A binder at this site faced a mixed chemical problem: exposed aromatic and aliphatic side chains lay among acidic and other polar groups, and covering such a surface means replacing the hydrogen bonds it makes with water. The target was a surface-adhesin protein E-like domain-containing protein from Burkholderiaceae, and the binder was a 93-residue minibinder. All structures and binding effects came from computation, not experiment.

Target sequence: MAATRQRRGLFLATILFITAIDAIAQPAWVRVAASPDVQVFVDAGSLKKDAHGLISVWTKTLYSSPQTDVEVHYTADMTLFVLDCKNARYGIAGGKFLDASGKVLSQFGGSVGKLEPILGSSKIDAVSRAVCGAESDNR

Starting design: RRYRLRVDGRVVEITARQLFVYRFLRKSFGVRQSDPAALEVFRRAFLELLRSLDSDPRFFGPDGSPDLGALRDAYRALLLAIDPRFPAEPRFQ

Each variant was made by editing the best design so far, called the template, and was compared with it.

## Variant 1: F92Y

With F92Y, the binder likely ranked below the template. Binder Phe92, in the C-terminal loop, had only grazed target Ser122, and tyrosine made no lasting contact. The added hydroxyl apparently found no partner.

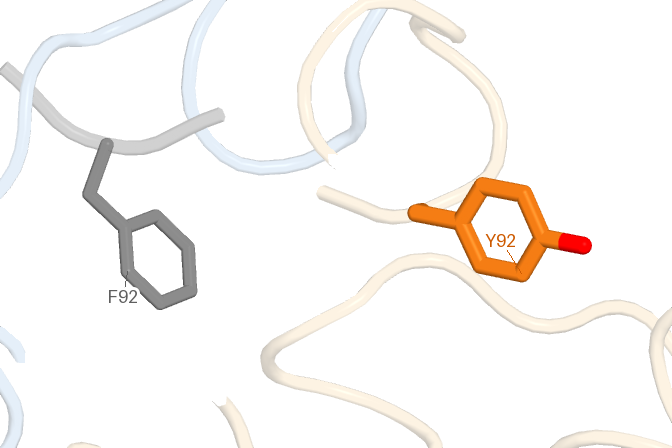
Close-up of F92Y with the old binder laid onto the new pose, the old side chain gray and the new one orange; target residues, blue in these close-ups, are too distant to appear here. Dashes in these pictures mark polar contacts in a single prediction; a bond that most other predictions lack is treated as absent in the text.

## Variant 2: R17E

With R17E, predicted binding weakened sharply. Binder Arg17, in helix 1, had no stable target contact, yet the variant could not be placed reliably. Contacts did not explain this, although charge reversal near an acidic surface may have contributed.

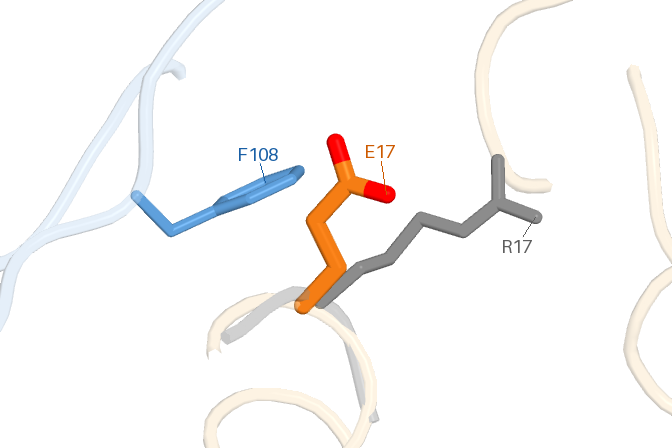
R17E and target Phe108, with the variant laid onto the earlier design's pose.

## Variant 3: R26Y

According to the prediction, R26Y made the binder much worse at holding the target. Binder Arg26, in helix 1, had lain against target Asp69 and formed a salt bridge with it. Neutral tyrosine cannot supply that charge pairing, which plausibly explains why no dependable pose emerged.

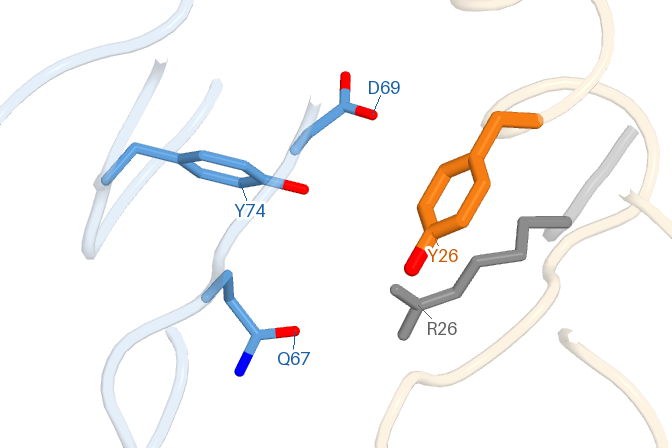
R26Y with target Gln67, Asp69 and Tyr74.

## Variant 4: R23K

On first assessment, R23K seemed to hurt predicted binding. Binder Arg23, in helix 1, had rested on target Tyr74 and Phe97. Lysine kept Phe97, which binder Phe20 now also reached, but left Tyr74. It formed a salt bridge with target Asp77 while binder Lys27 lost its own, so that pairing merely changed hands.

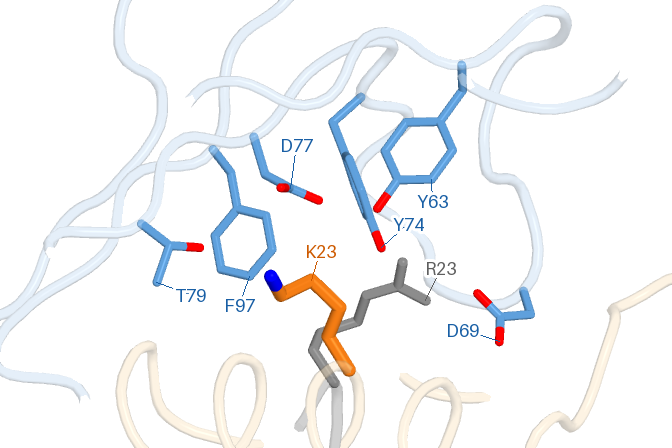
R23K with target Tyr74, Asp77 and Phe97 among its neighbors.

## Variant 5: P66L

With P66L, the binder was expected to bind far less tightly. Binder Pro66, in the loop before helix 3, had only brushed target Ser111 and Gly113, and the variant's placement was uncertain. Proline restricts the backbone, so it may have been holding this loop in shape.

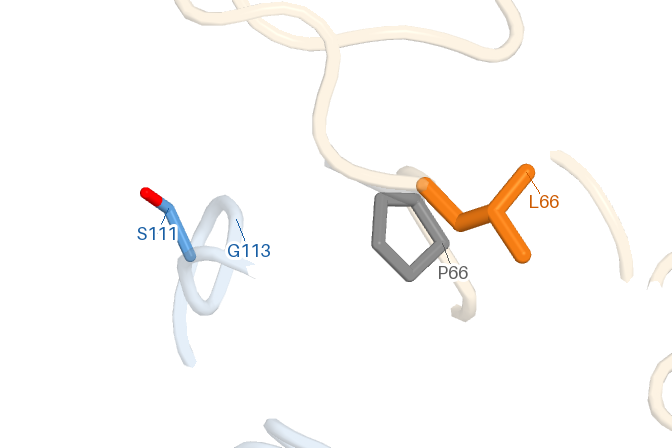
P66L with target Ser111 and Gly113.

## Variant 6: R4Y

For R4Y, the computed binding result was a large loss relative to the template. Binder Arg4, in strand 1, had been at the fringe of target Val70 and Glu71, and the variant gave no credible pose. Such faint contacts explained little, though attraction to the nearby glutamate may have mattered.

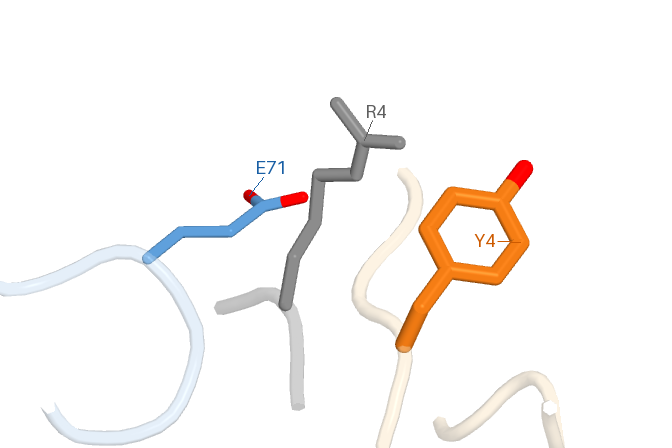
R4Y with target Glu71.

## Variant 7: K27Q and L68F

With K27Q and L68F, the binder likely ranked alongside the template. In helix 1, binder Lys27 had formed a salt bridge with target Asp77; glutamine instead hydrogen-bonded to target Tyr63, Asp77 and Lys123. In helix 3, binder Leu68 had scarcely reached target Ile92 and Glu116, whereas phenylalanine settled against Ile92 and Phe108. Binder Phe20 and Pro66 also gained packing. The two edits could have been individually neutral or mutually offsetting, and neither was kept at this point.

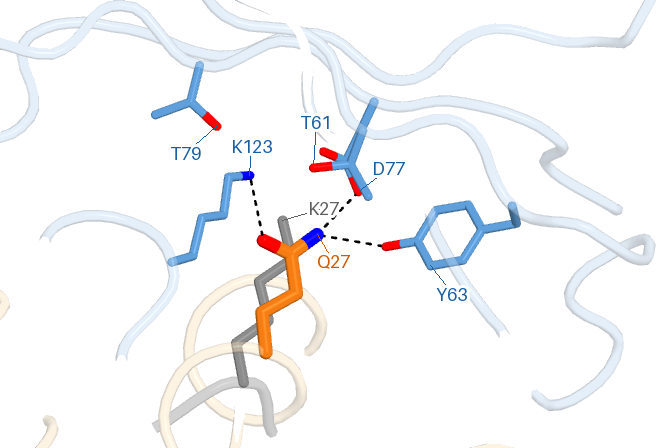
K27Q with target Thr61, Tyr63, Asp77, Thr79 and Lys123.

## Variant 8: Q33V and L39M

With Q33V and L39M, modelled binding weakened. Binder Gln33, in the loop after helix 1, had hydrogen-bonded to target Thr68 and to the backbone of target Pro66 and Thr68. Valine, lacking a polar side chain, only leaned on target Asp69, and the salt bridge from binder Arg32 to target Asp37 disappeared. Binder position 39, in helix 2, remained marginal to Asp69. The lost polar contacts were the likelier cause, but the edits were not separated.

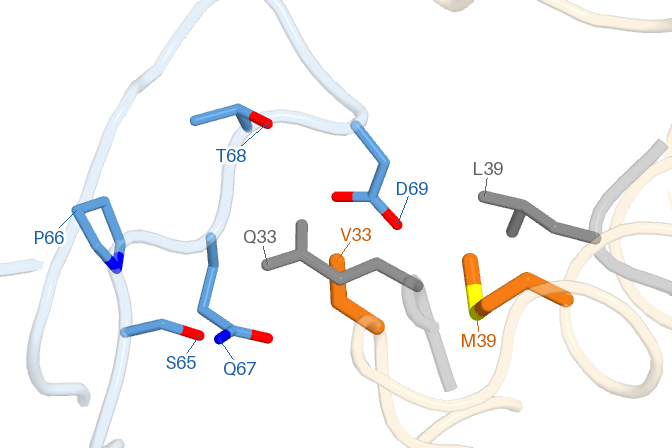
Q33V and L39M with target residues Ser65 through Asp69.

## Variant 9: D67F

The prediction was that D67F left the binder far worse at holding the target. Binder Asp67, just before helix 3, had minimal contact with target Lys114, and no reliable complex was obtained with phenylalanine. Aspartate often stabilizes the start of a helix, but the contacts did not establish a cause.

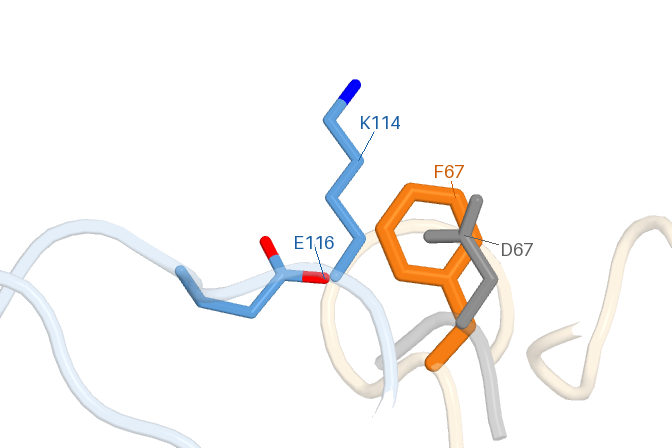
D67F with target Lys114 and Glu116.

## Variant 10: L5M

L5M appeared to hurt predicted binding. Binder Leu5, in strand 1, had skimmed target Asp69 and Val70, and methionine made firmer contact with Val70. Elsewhere, binder Gln33 gained packing on target Thr68 but lost its hydrogen bond to the target Pro66 backbone, and binder Arg32 lost its salt bridge to target Asp37. These losses may have outweighed the added packing.

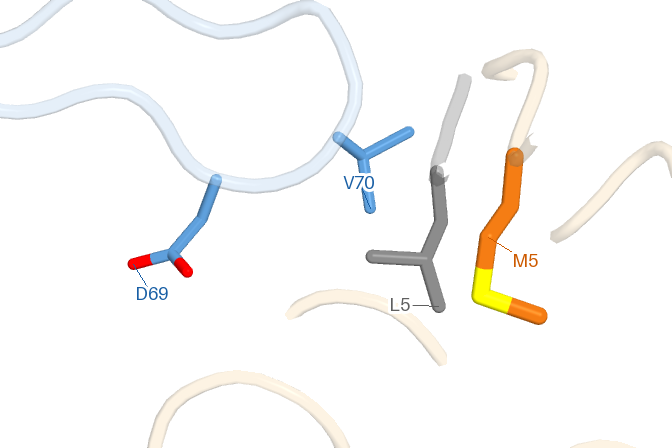
L5M with target Asp69 and Val70.

## Variant 11: L68M

With L68M, the binder was expected to bind about as tightly as the template. Methionine in helix 3 lay against target Ile92, which leucine had hardly reached. This small addition from a flexible side chain was apparently insufficient, and the template stayed unchanged.

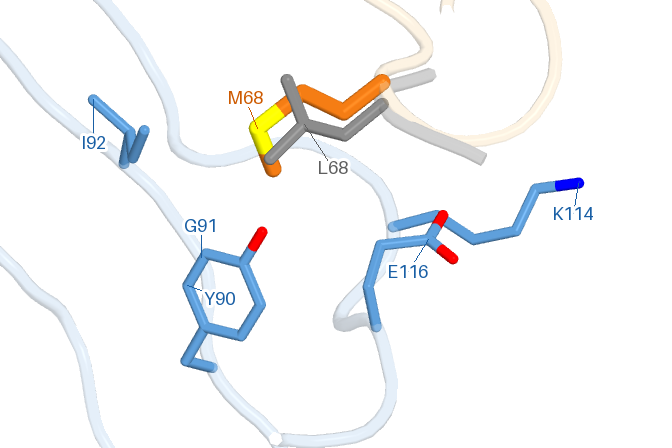
L68M with target Tyr90, Ile92 and Glu116 among its neighbors.

## Variant 12: L68F

For L68F alone, the computed binding result was a large gain over the template. Where leucine had made only glancing contact, binder Phe68 covered target Ile92, Ala93, Gly94 and Gly110. Binder Phe20 also gained target Phe97, and binder Pro66 gained target Phe108. Small residues leave a shallow surface that probably suited a broad, rigid ring better than leucine or methionine. The comparison also implied that K27Q had cancelled this benefit in variant 7. L68F was carried forward into a new template.

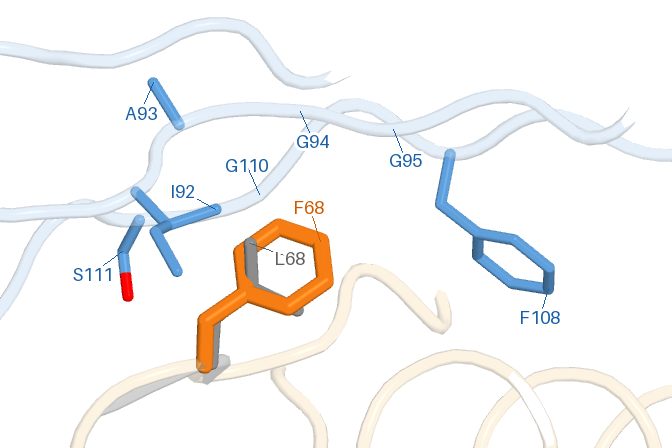
L68F with target Ile92, Ala93, Gly94, Phe108 and Gly110 among its neighbors, the old binder laid onto the new pose.

## Variant 13: P66Y and G69M

With P66Y and G69M, the binder likely ranked far below the template. Binder loop residue Pro66 had packed against target Phe108 and shared a backbone hydrogen bond with target Ser111; tyrosine held no persistent contact. In helix 3, binder Gly69 had just touched target Val112, while methionine met target Glu116. The pose moved, and binder Tyr22, Arg23 and Arg26 lost hydrogen bonds. This was consistent with a structural role for proline, although G69M could have contributed.

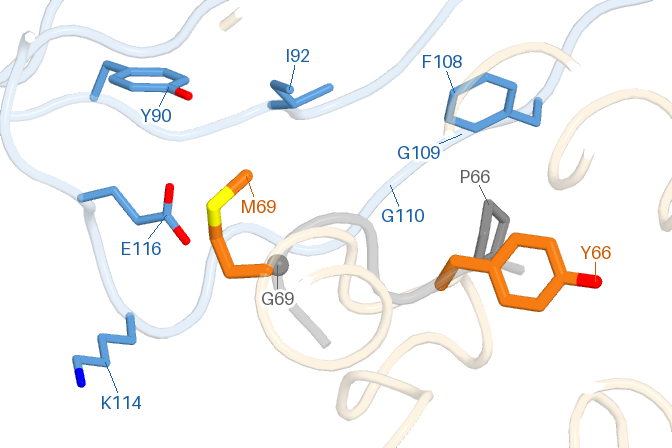
P66Y and G69M with target Phe108, Gly110 and Glu116 among their neighbors.

## Variant 14: K27L and Q33Y

With K27L and Q33Y, predicted binding fell steeply. Binder Lys27 had paired with target Asp77, hydrogen-bonded to Thr79 and rested on Phe97. Leucine contacted Asp77, Phe97 and Phe108 but could make neither polar bond. Binder Tyr33 lay against target Tyr63 and Gln67 without glutamine's hydrogen bonds. As the pose shifted, binder Arg72 reached target Glu116, but binder Tyr3, Phe20 and Arg23 lost packing. Nonpolar contact seemed a poor substitute for the polar bonds, though neither edit was isolated.

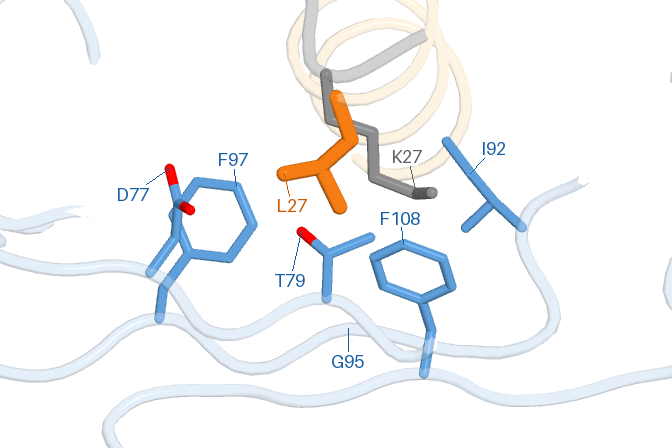
K27L with target Asp77, Thr79, Phe97 and Phe108 among its neighbors, the old binder laid onto the new pose.

## Variant 15: Y3S and K27F

According to the prediction, Y3S with K27F made the binder much worse at holding the target. In strand 1, binder Tyr3 had covered target Val72, which the smaller serine hardly reached. Binder Phe27 touched target Lys123 but gave up lysine's contacts with Asp77, Thr79 and Phe97. Either loss could have been responsible.

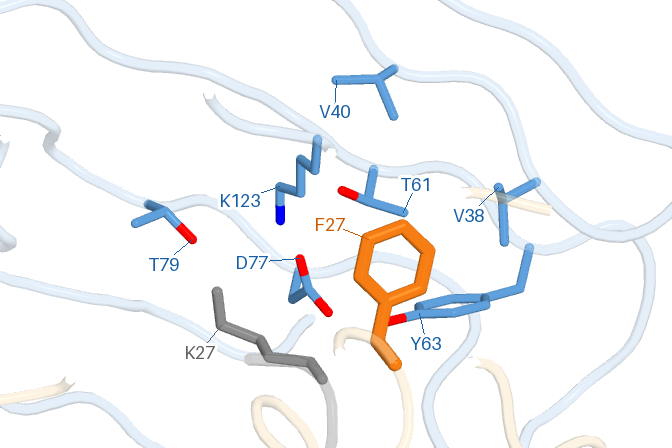
K27F with target Tyr63, Asp77, Thr79 and Lys123 among its neighbors.

## Variant 16: K27E and R32F

K27E with R32F seemed to hurt computed binding badly. Binder Lys27 had sat near the like charge of target Lys123. Glutamate formed a salt bridge there and hydrogen-bonded to target Thr61 and Tyr63, but placed a negative charge beside Asp77. In the following loop, binder Phe32 traded arginine's salt bridge to target Asp37 for packing on Asp37, Val38 and Tyr63. Binder Arg4 gained a salt bridge to target Glu71, while binder Arg26, Pro66 and Phe68 lost contacts. Removing positive partners from the aspartates was a plausible cause, with each edit's share unknown.

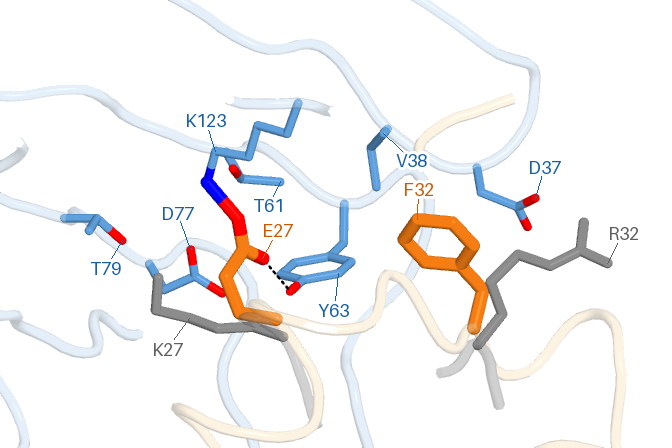
K27E and R32F with target Asp37, Tyr63, Asp77 and Lys123 among their neighbors.

## Variant 17: L19R and R23K

With L19R and R23K, the binder was expected to bind more tightly. In helix 1, binder Arg19 preserved leucine's packing on target Val70 and added a hydrogen bond to its backbone, as a long side chain with a polar tip can. Binder Lys23 lay on target Val72 and Phe97, giving up arginine's contact with Tyr74 and its hydrogen bond to the Val72 backbone. Binder Phe24 and Lys27 gained target Phe108, while binder Tyr3, Phe20 and Arg26 lost some packing. R23K alone had lowered predicted binding on the earlier template, so its effect may depend on context, and L19R was never tried alone. Both edits were carried forward.

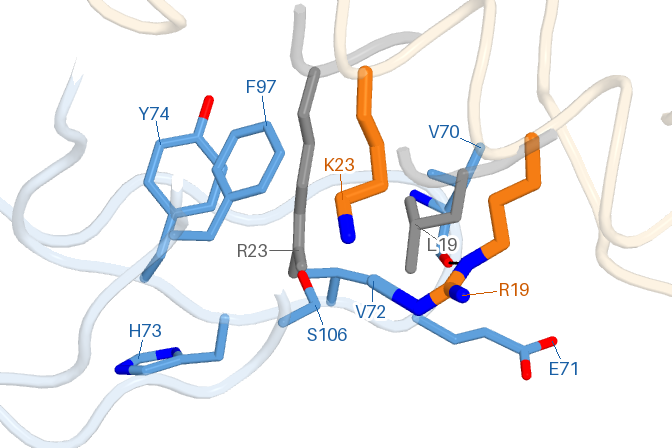
R23K and L19R with target Val70, Val72, Tyr74 and Phe97 among their neighbors.

## What the predictions favored

The best design overall carried L19R, R23K and L68F. It ranked far above the start in predicted binding, and its interface was modelled with confidence.

Final design: RRYRLRVDGRVVEITARQRFVYKFLRKSFGVRQSDPAALEVFRRAFLELLRSLDSDPRFFGPDGSPDFGALRDAYRALLLAIDPRFPAEPRFQ

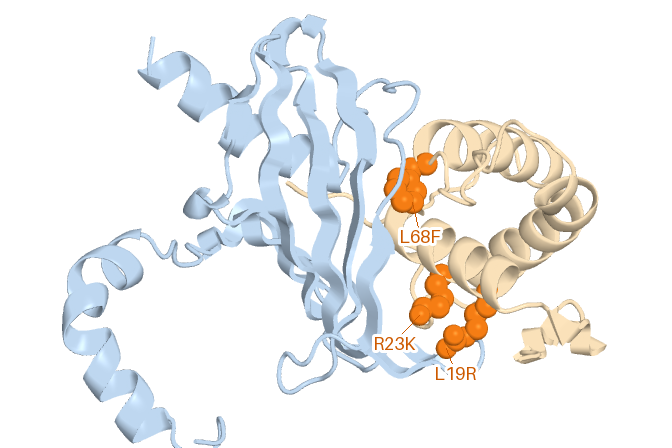
The whole final complex, with the target pale blue, the binder pale orange and side chains that differ from the start as orange spheres.

The predictions favored an aromatic ring at binder position 68, which finally lay over target Ala93 and Phe108 through Gly110, with binder Phe20 and Phe24 also against Phe108. Binder Phe92 ended up against the target strand around Ala34 and the residues near Ser122, though no edit tested it in that arrangement.

Around this packing, the predictions favored positive side chains facing the target's acids: binder Arg26 and Arg43 at Asp69, Lys27 at Asp77, Arg32 at Asp37, and Arg72 and Arg76 at Glu116. Of these, only positions 26, 27 and 32 were varied. Binder Gln33 supplied hydrogen bonds to the target backbone, and the long side chains of Arg19 and Lys23 covered target Val70, Val72 and Phe97.

The predictions argued against trading these polar contacts for hydrophobic bulk, placing an acid beside target Asp77, or replacing binder Pro66. They also cautioned against treating lightly engaged residues as free to change, since the edits at binder Arg4, Arg17 and Asp67 each brought a large predicted loss.